This report follows an antibody Fv, made of a heavy chain (VH) and a light chain (VL), as residues were replaced to change its binding to a transposase from Limosilactobacillus fermentum. The sequence used may be only one domain of that protein. Transposases move DNA segments within genomes. Every structure and every binding outcome described here was computed, and none was measured.

Target sequence: RFHIVSMLTQAFNQVRVAVMKQFDPNTREYRALKNSWRLYLLKSTSLNYTKEYYDRHLRQKVTMAERVGIGLDLDPQLAAGYELLQGAMTAL

Starting design, VH and VL: VH: EVQLQQSGAELVRPGALVKLSCKASGFTFGIHAIHWVKQRPEQGLEWIGRIIPEVGNTIYDPKFQGKASITADTSSNTAYLQLSSLTSEDTAVYYCARTRFLLGPGTLDYWGQGTSVTVSS VL: DIQMTQSPASLSVSVGETVTITCRASENIDDYLAWYQQKQGKSPQLLVYAASNLADGVPSRFSGSGSGTQYSLKINSLQSEDFGNYYCQHGYSSSPLTFGGGTKLEIK

Co-folded model of the target and the binder:
Amino acid sequence: RFHIVSMLTQAFNQVRVAVMKQFDPNTREYRALKNSWRLYLLKSTSLNYTKEYYDRHLRQKVTMAERVGIGLDLDPQLAAGYELLQGAMTAL
Amino acid sequence: EVQLQQSGAELVRPGALVKLSCKASGFTFGIHAIHWVKQRPEQGLEWIGRIIPEVGNTIYDPKFQGKASITADTSSNTAYLQLSSLTSEDTAVYYCARTRFLLGPGTLDYWGQGTSVTVSS
Amino acid sequence: DIQMTQSPASLSVSVGETVTITCRASENIDDYLAWYQQKQGKSPQLLVYAASNLADGVPSRFSGSGSGTQYSLKINSLQSEDFGNYYCQHGYSSSPLTFGGGTKLEIK
Repeated sequence: RFHIVSMLTQAFNQVRVAVMKQFDPNTREYRALKNSWRLYLLKSTSLNYTKEYYDRHLRQKVTMAERVGIGLDLDPQLAAGYELLQGAMTAL
Repeated sequence: EVQLQQSGAELVRPGALVKLSCKASGFTFGIHAIHWVKQRPEQGLEWIGRIIPEVGNTIYDPKFQGKASITADTSSNTAYLQLSSLTSEDTAVYYCARTRFLLGPGTLDYWGQGTSVTVSS
Repeated sequence: DIQMTQSPASLSVSVGETVTITCRASENIDDYLAWYQQKQGKSPQLLVYAASNLADGVPSRFSGSGSGTQYSLKINSLQSEDFGNYYCQHGYSSSPLTFGGGTKLEIK
């Protein structure tokens, strides 16, 4: 079970980096995928959905959940990979 | 591609209950707030409320407390709006909508096609 | 709750004119304001987000402005496809969302 989560984490990160590289490094899209990337690896039920903070890389107020959603909105394969990883983490 | 596919038109009697559905695809359903908006014939938009499906957290406009109940099923990527004790005031088109977070919180740029509810005796 | 007061309720104008629609919030909303256009029989479409940014595909004749509690949508050189209903909406995340009452834009 830990082997499955580890494999899906590695696969997700490969997709994240590949999508990230499609954007100019000076864009909010690039920074959304590069910075704070560990947030994408948390169980979605562990994200905070109500407490806002200012994200200096995106220059906007977000909750932790919104911060993750910003990156996932950039690519449907990345969003699908996230769902797979969440499914594996929840089943364990 | 983001899609919000809403259930079909409803013709119902006063006092009844109706449950509308909004099936999502092309995005991470659990972490995105799903909003419901009412529009009576020839009238403006009224925000009903929203749900965060992963945690079941809901917020309603006080006008709809006791009238509307918003739920979600993450296994089917479907949000629901239940309307109870229907009256002619509930005759409207009901939209579901989702934010695109990079545009800022509360910005609804993905809308379903709407579901028409007609309450007639 | 944050109330949105939108004016005017309706306008009758000709193609080529310039119109301004205003929206006042009952308290500061920190530019978390969107504008929507709704044509007959269709779902609303986003025009402006974060008070002043045009959504993708929106013509440059549309512009949003304002801050704090006072916001405006301006349409320069009105086109025939611009007729319909317009709504402002605050998106301040800690409060229930509310829409302005709407503005019906009609051909004179």

Residues are numbered sequentially along each chain, not by an antibody scheme. In the modelled complex, VH made most of the contacts. Ile31, Ile52 and Val55 lay against target Tyr49, and Ile31 also touched Val68. Glu54 hydrogen-bonded to target Ser44, while His32 and Arg98 both engaged target Asp73. At the tip of the third VH loop, Phe101 and Leu102 covered target Ile70. VL contributed little beyond a hydrogen bond from Ser93 to target Glu52.

Each design was compared with the parent sequence, meaning the best design so far. A design replaced the parent only if it was predicted to bind better.

## VH Leu102→Phe with VL Tyr32→Ala

Design 1 combined two replacements, VH Leu102→Phe and VL Tyr32→Ala. Predicted affinity was essentially unchanged, and the parent sequence was kept. Leu102 had rested on target Glu29 and Ile70. Phe102 kept both contacts and added Arg28 and Leu74, with backbone hydrogen bonds to Arg28 and Asp73. VL Tyr32 had only grazed target Lys61, and Ala32 touched nothing consistently. Phe102 probably suited the site because it is also hydrophobic, but the pairing leaves its own effect unresolved.

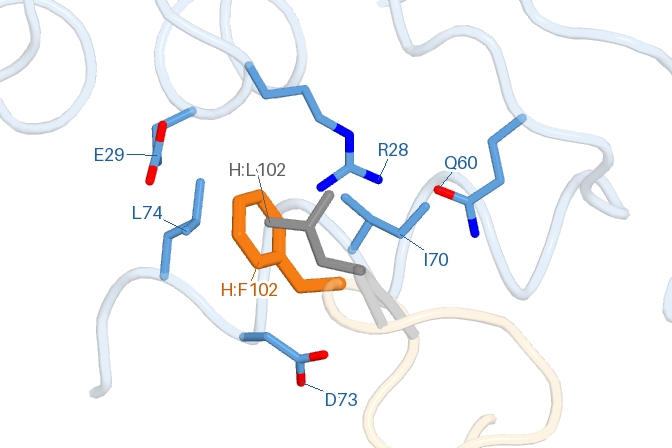
VH Leu102→Phe, with the old side chain in gray, the new one in orange and target residues, including Arg28, Glu29 and Ile70, in blue. Throughout, dashed lines are the polar contacts of just the one model drawn; the text counts only contacts that most of the models share.

## VH Arg98→Val

Design 2 carried VH Arg98→Val, in the third VH loop. It was predicted to bind about as well as the parent sequence, which stayed in place. Arg98 had formed a salt bridge with target Asp73, an attraction that uncharged valine cannot make. Val98 had no lasting contact, but the neighbouring VH Arg100 formed a salt bridge with Asp73 instead. Phe101 lost its backbone hydrogen bond to target Gln60. The salt bridge from position 98 was apparently not decisive in the model.

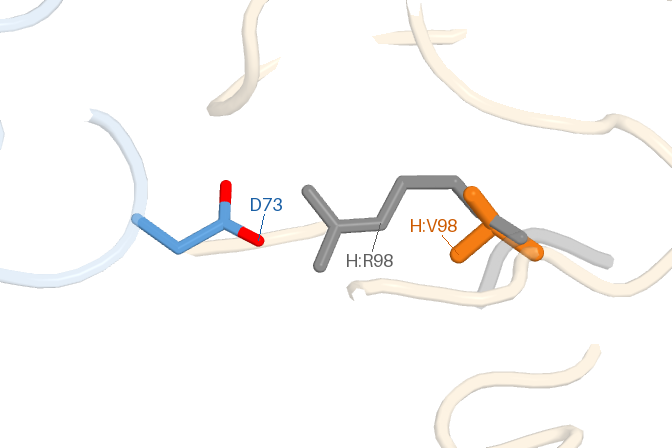
VH Arg98→Val beside target Asp73.

## VH Ile31→Thr

Design 3 carried VH Ile31→Thr, in the first VH loop. Predicted affinity fell, and the parent sequence was retained. Ile31 had made hydrophobic contact with target Tyr49 and Val68. The modelled complex for Thr31 was not reliable enough to say what replaced those contacts. Threonine is smaller and more polar than isoleucine, so weaker hydrophobic contact is a likely reason for the loss.

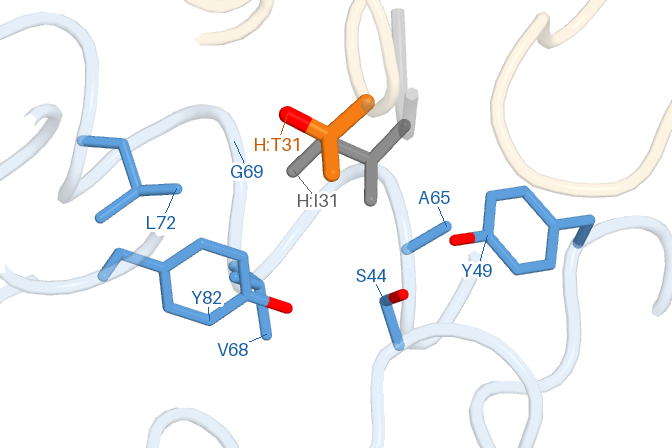
VH Ile31→Thr among target residues including Tyr49, Val68 and Leu72.

## VH Leu102→Tyr

Design 4 carried VH Leu102→Tyr. The replacement was predicted to impair binding, and the parent sequence went forward unchanged. Leu102 had sat against target Glu29 and Ile70. No trustworthy arrangement was obtained for Tyr102, so its contacts cannot be described. Tyrosine brings a polar hydroxyl group to a position where the parent had a purely hydrophobic side chain, and that polarity may have been the cost.

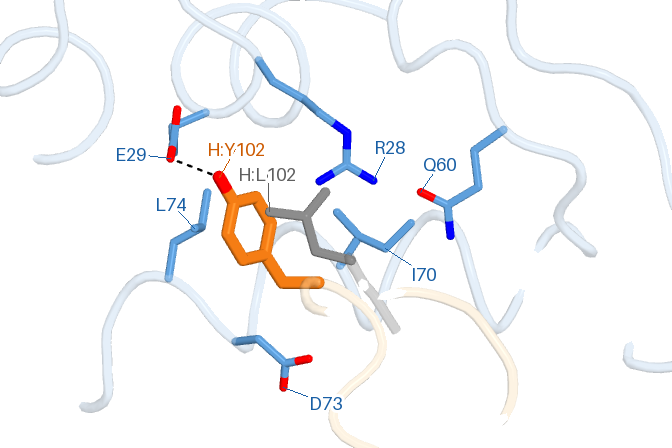
VH Leu102→Tyr near target Arg28, Glu29, Gln60 and Ile70.

## VH Glu54→Phe

Design 5 carried VH Glu54→Phe, in the second VH loop. Predicted affinity was lower than that of the parent sequence, which was kept. Glu54 had hydrogen-bonded to target Ser44 and touched Thr45 and Tyr49. The model did not place the phenylalanine version dependably, so the fate of these contacts is unknown. The bulk of the aromatic ring may have been poorly suited to this spot.

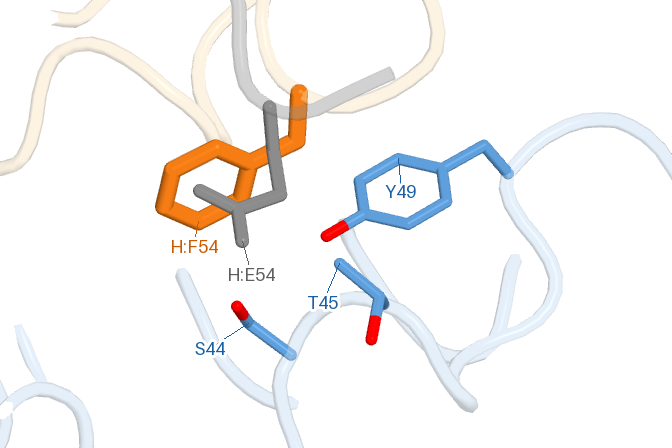
VH Glu54→Phe beside target Ser44, Thr45 and Tyr49.

## VH Leu102→Gln

Design 6 carried VH Leu102→Gln. Here too binding was predicted to be impaired, and the parent sequence remained. Leucine had offered a hydrophobic surface to target Ile70 and the side chain of Glu29. For Gln102 the computed complex was too uncertain to read contacts from. The polar amide of glutamine is probably a poor substitute for leucine against Ile70.

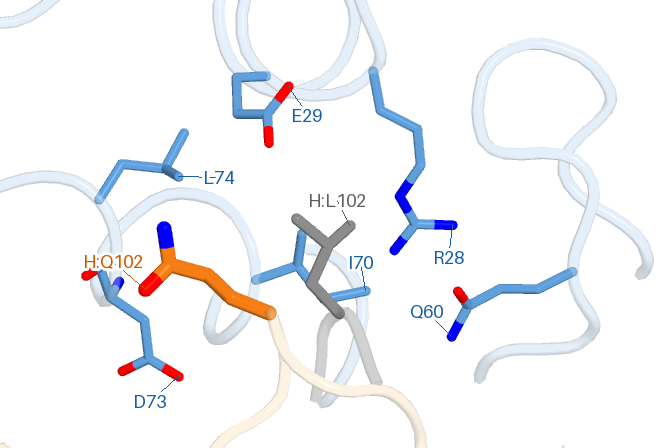
VH Leu102→Gln near target Arg28, Glu29, Gln60 and Ile70.

## VH Arg98→Asn

Design 7 carried VH Arg98→Asn. Predicted affinity barely moved, so the parent sequence was not replaced. The salt bridge between Arg98 and target Asp73 disappeared, since asparagine is uncharged, and Asn98 made no stable contact of its own. VH Thr28 also lost its contact with target Tyr82. That the prediction held despite these losses suggests that the charge at position 98 added little.

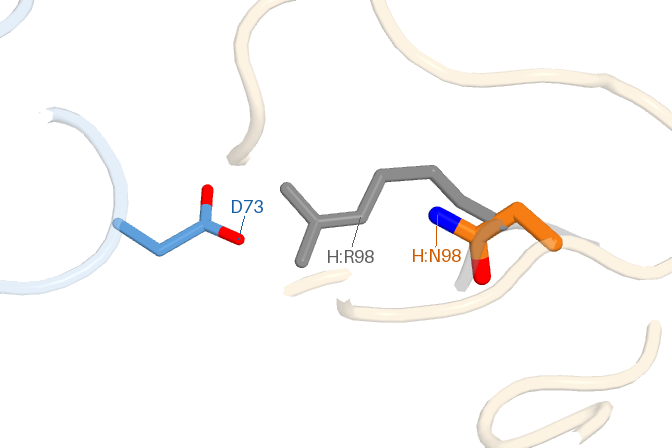
VH Arg98→Asn beside target Asp73.

## VH Val55→Gln with VL Tyr92→Thr

Design 8 combined VH Val55→Gln with VL Tyr92→Thr. The pair was predicted to improve binding, and this design became the new parent sequence. Gln55 stayed against target Tyr49, as Val55 had. On VL, Tyr92 had made only slight contact with target Lys61, and Thr92 made only slight contact with Glu52. Nearby, the side chain of VL Tyr32 now hydrogen-bonded to the backbone of Lys61, and Ser93 gained a backbone hydrogen bond to Glu52. These added VL contacts may account for the gain, but the two replacements were not tested separately.

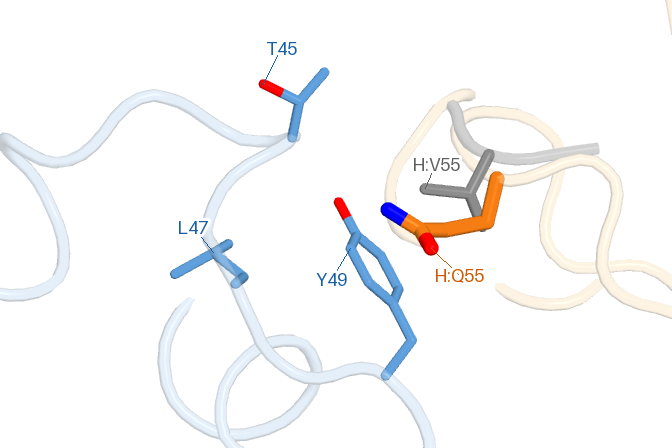
VH Val55→Gln near target Thr45, Leu47 and Tyr49.

## VL Asp30→Asn with VL Ser93→Gly

Design 9 combined two VL replacements, Asp30→Asn and Ser93→Gly. Predicted affinity was about level with the parent sequence, which was kept. Ser93 had bonded to target Glu52 and Glu66, whereas Gly93, without a side chain, had no steady contact. Asn30 now touched target Thr90, where Asp30 had touched nothing. The antibody also sat differently on the target, so the contacts cannot be compared one for one and do not explain the result.

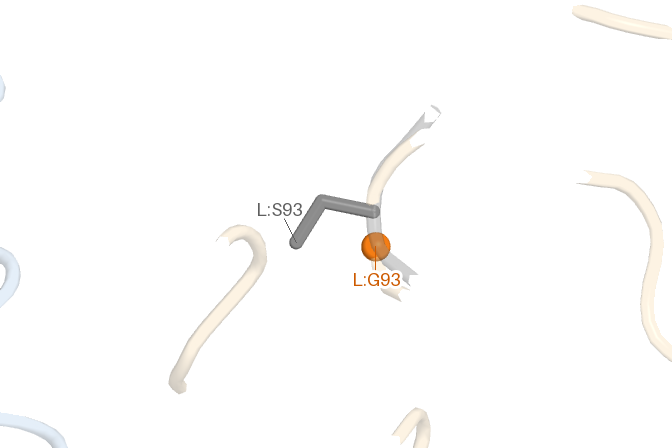
VL Ser93→Gly, with the old binder laid onto the new pose and no target residue close enough to be drawn.

## VH Phe101→Asp

Design 10 carried VH Phe101→Asp, at the tip of the third VH loop. Predicted affinity rose, and Asp101 was carried forward in a new parent sequence. Phe101 had covered target Glu66, Gly69 and Ile70. Asp101 kept the contact with Ile70 and the backbone hydrogen bond to Gln60, but its negative charge lay close to target Glu66 and Asp73, which should be unfavourable. Elsewhere, VH Thr28 gained a hydrogen bond to Glu83, while His32 lost its bond to Asp73. The contacts do not clearly explain the improvement.

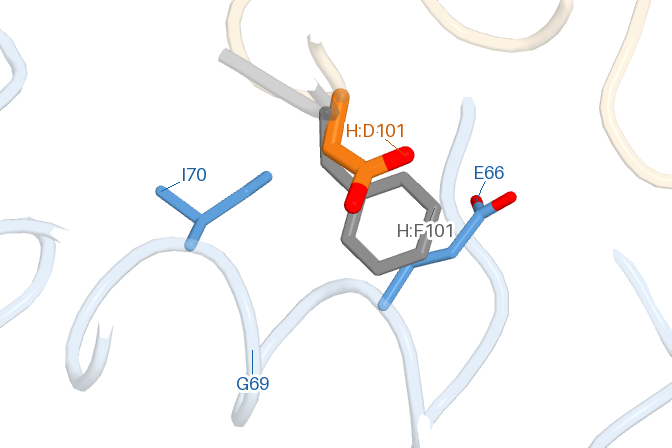
VH Phe101→Asp beside target Glu66, Gly69 and Ile70.

## VH Arg98→Lys

Design 11 carried VH Arg98→Lys. The prediction showed no real change, and the parent sequence stood. Lys98 formed the same salt bridge with target Asp73 that Arg98 had made, as expected from its matching positive charge. Around it, VH His32 regained a hydrogen bond to Asp73, while VH Thr28 lost its bond to Glu83. These shifts had no visible net effect.

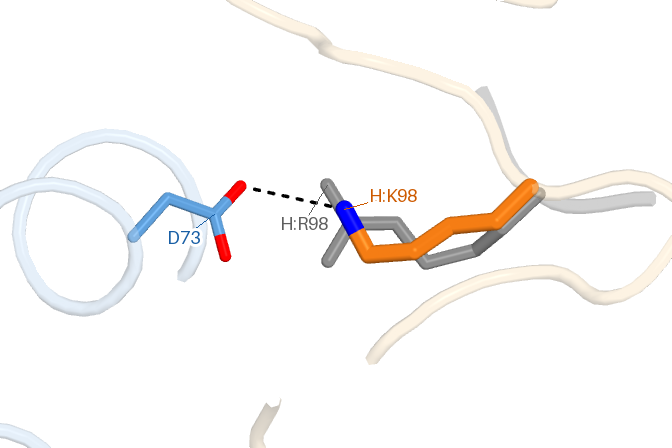
VH Arg98→Lys beside target Asp73.

## VH Asp109→Gly

Design 12 carried VH Asp109→Gly, near the end of the third VH loop. It was predicted to improve binding and became the parent sequence. Neither Asp109 nor Gly109 touched the target consistently, and the only listed difference was a lost contact between VL Ser94 and target Glu52. Any benefit was therefore probably indirect. The replacement removes both a side chain and a negative charge, but the contacts do not show which of these mattered.

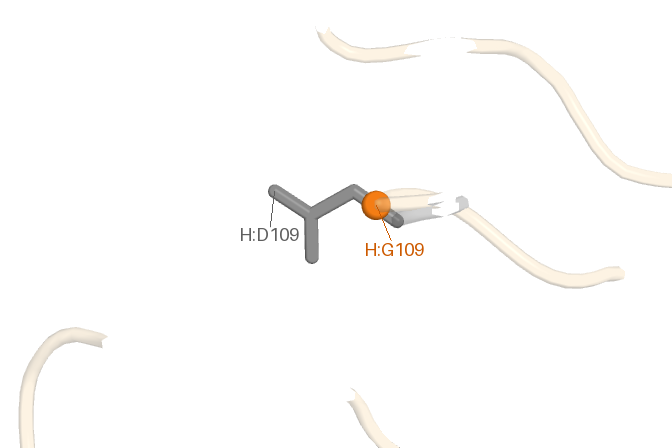
VH Asp109→Gly, with no target residue close enough to be drawn.

## VH Ile31→Phe with VL Ser93→Arg

Design 13 combined VH Ile31→Phe with VL Ser93→Arg. Predicted affinity fell sharply, and the parent sequence was retained. Ile31 had touched target Tyr49, while the larger Phe31 reached seven target residues, among them Leu47, Val68 and Tyr82. Arg93 formed a salt bridge with target Glu66, but Ser93's hydrogen bonds to Glu52 and Glu66 were gone. VH Glu54 also lost its bond to Ser44, and VL Tyr32 its bond to Lys61. Those losses may have contributed, although neither replacement can be blamed alone.

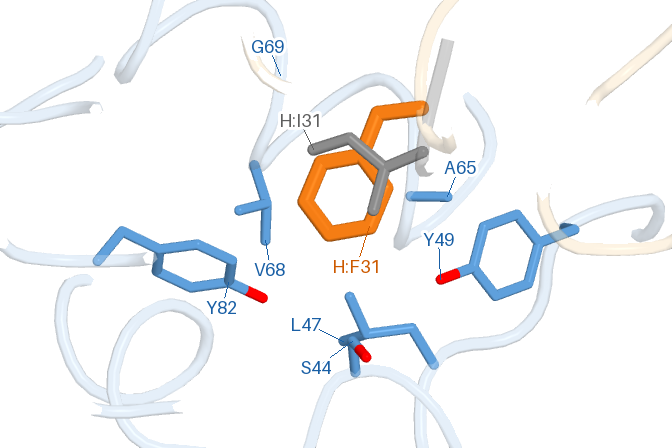
VH Ile31→Phe among target residues including Tyr49, Val68 and Tyr82.

## VH Thr28→His

Design 14 carried VH Thr28→His, in the first VH loop. Predicted affinity held steady, leaving the parent sequence as it was. Thr28 had touched target Tyr82 and hydrogen-bonded to Glu83, and His28 did both as well. Histidine is larger but, like threonine, can hydrogen-bond, which probably explains the similar result. VH Ile31 also gained a contact with target Ala65.

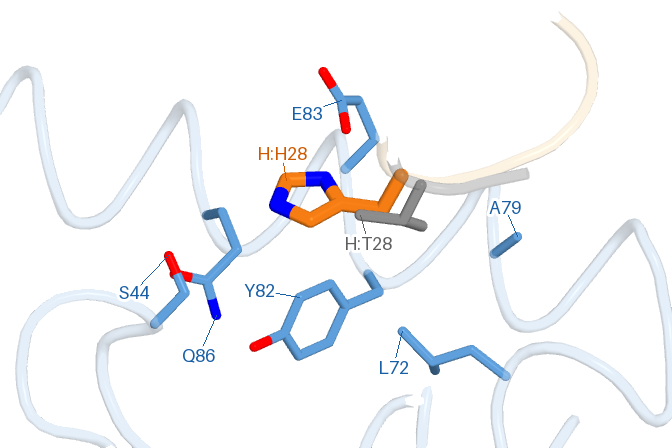
VH Thr28→His near target residues including Leu72, Tyr82 and Glu83.

## VH Ile31→Ala

Design 15 carried VH Ile31→Ala. This replacement was predicted to impair binding severely, and the parent sequence was kept. Ile31 had rested on target Tyr49, and the much smaller Ala31 hardly reached it. The loss of hydrophobic surface against Tyr49 is the likely reason.

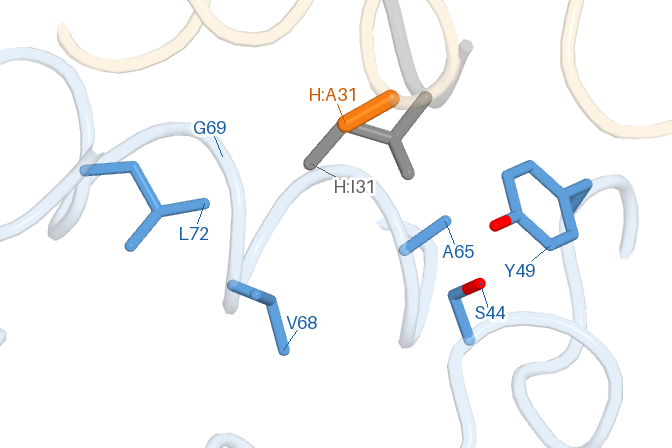
VH Ile31→Ala among target residues including Tyr49, Val68 and Leu72.

## VH Leu102→Ile

Design 16 carried VH Leu102→Ile. It matched the parent sequence in predicted affinity and did not displace it. Both side chains lay against target Arg28, Glu29 and Ile70, and the backbone hydrogen bond to Arg28 remained. Leucine and isoleucine are similar in size and equally nonpolar, which fits the unchanged prediction. VL Thr92 and Ser94 also gained hydrogen bonds to target Glu52, without an evident benefit.

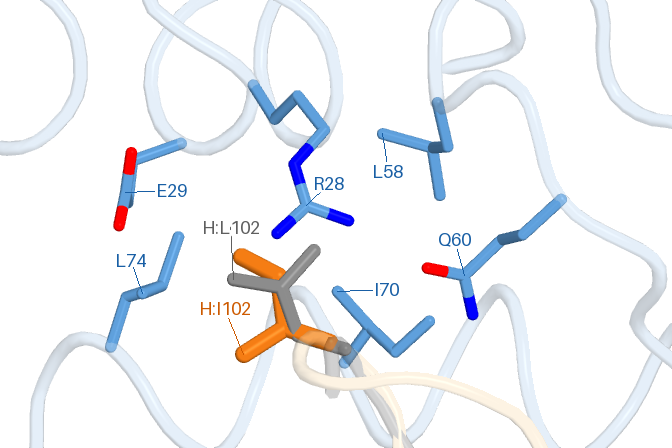
VH Leu102→Ile near target residues including Arg28, Glu29 and Ile70.

## VH Thr28→Ala with VH Asp101→Phe

Design 17 combined VH Thr28→Ala with VH Asp101→Phe. Predicted affinity was lower, and the parent sequence was kept. Ala28 cannot form the side-chain hydrogen bond that Thr28 had made to target Glu83, and it made only faint contacts. Phe101 touched target Glu66, Gly69 and Ile70 and kept the backbone hydrogen bond to Gln60. The lost bond to Glu83 may have contributed, but the design does not separate the two replacements.

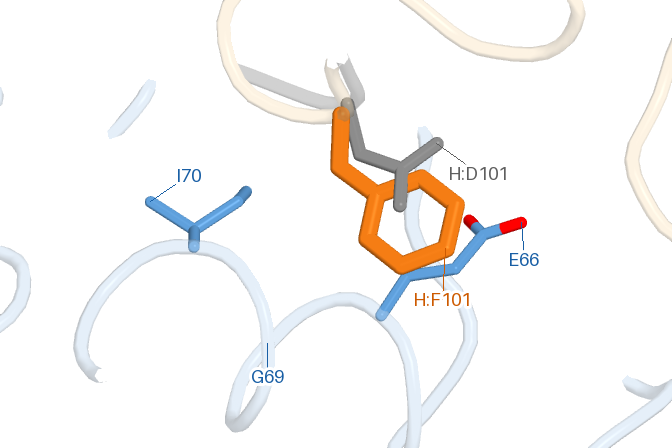
VH Asp101→Phe beside target Glu66, Gly69 and Ile70.

## VH Glu54→Ile with VL Ser93→Asn

Design 18 combined VH Glu54→Ile with VL Ser93→Asn. No meaningful change in affinity was predicted, and the parent sequence was not replaced. Ile54 lost the hydrogen bond to target Ser44 but still touched Ser44 and Thr45, and it added Tyr49. Asn93 kept a hydrogen bond to target Glu66 but lost those to Glu52, which VL Thr92 and Ser94 now bonded instead. These exchanges may have balanced out.

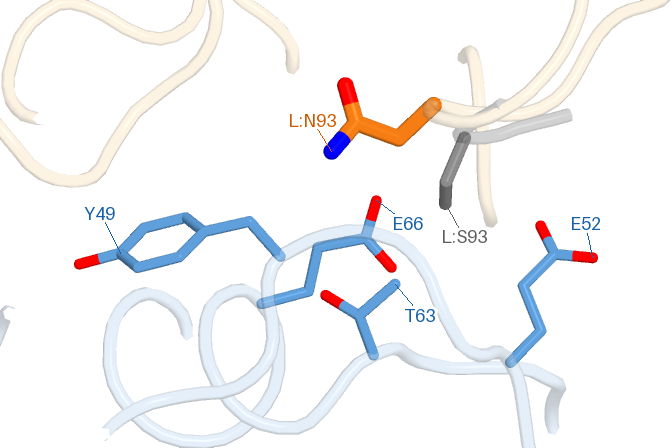
VL Ser93→Asn near target Tyr49, Glu52, Thr63 and Glu66.

## Final design

The best design overall was design 12, whose predicted affinity was far higher than that of the starting design. It carried VH Val55→Gln, Phe101→Asp and Asp109→Gly, with VL Tyr92→Thr. Its interface was modelled with confidence.

Final design, VH and VL: VH: EVQLQQSGAELVRPGALVKLSCKASGFTFGIHAIHWVKQRPEQGLEWIGRIIPEQGNTIYDPKFQGKASITADTSSNTAYLQLSSLTSEDTAVYYCARTRDLLGPGTLGYWGQGTSVTVSS VL: DIQMTQSPASLSVSVGETVTITCRASENIDDYLAWYQQKQGKSPQLLVYAASNLADGVPSRFSGSGSGTQYSLKINSLQSEDFGNYYCQHGTSSSPLTFGGGTKLEIK

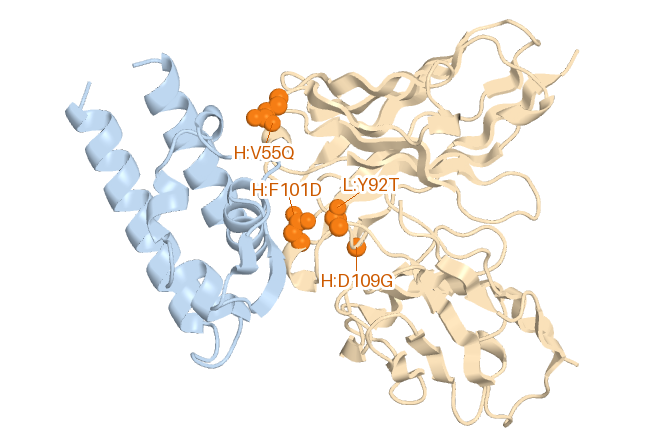
The whole final complex, with the target in pale blue, the binder in pale orange and the side chains that differ from the start as orange spheres.

## What this target wants from a binder

The predictions favored a medium-sized hydrophobic residue at VH 31, against target Tyr49. Threonine and alanine were both unfavorable there, and phenylalanine appeared only in a pair that did much worse. At VH 102, beside target Ile70, leucine and isoleucine served equally well, and phenylalanine was tolerated in a pair. The more polar tyrosine and glutamine are best avoided.

At VH 101, aspartate was favored over phenylalanine, despite the nearby acidic target residues and without a clear explanation. Glycine was favored at VH 109, although it did not touch the target. Glutamine at VH 55 and threonine at VL 92 were favored together, with their separate contributions unknown.

Other positions were more forgiving. VH 98 accepted arginine, lysine, valine or asparagine, so its salt bridge with target Asp73 appeared dispensable. VH 28 accepted threonine or histidine, both able to bond to target Glu83, while alanine there remains unresolved. At VH 54, phenylalanine is best avoided; glutamate worked, and isoleucine was tolerated in a pair. At VL 93, serine worked, and glycine and asparagine were tolerated in pairs, but arginine was tested only in the much weaker design with VH Phe31. Overall, the predictions favored keeping the hydrophobic contacts at VH 31 and 102 over adding bulk or charge for the sake of more contacts.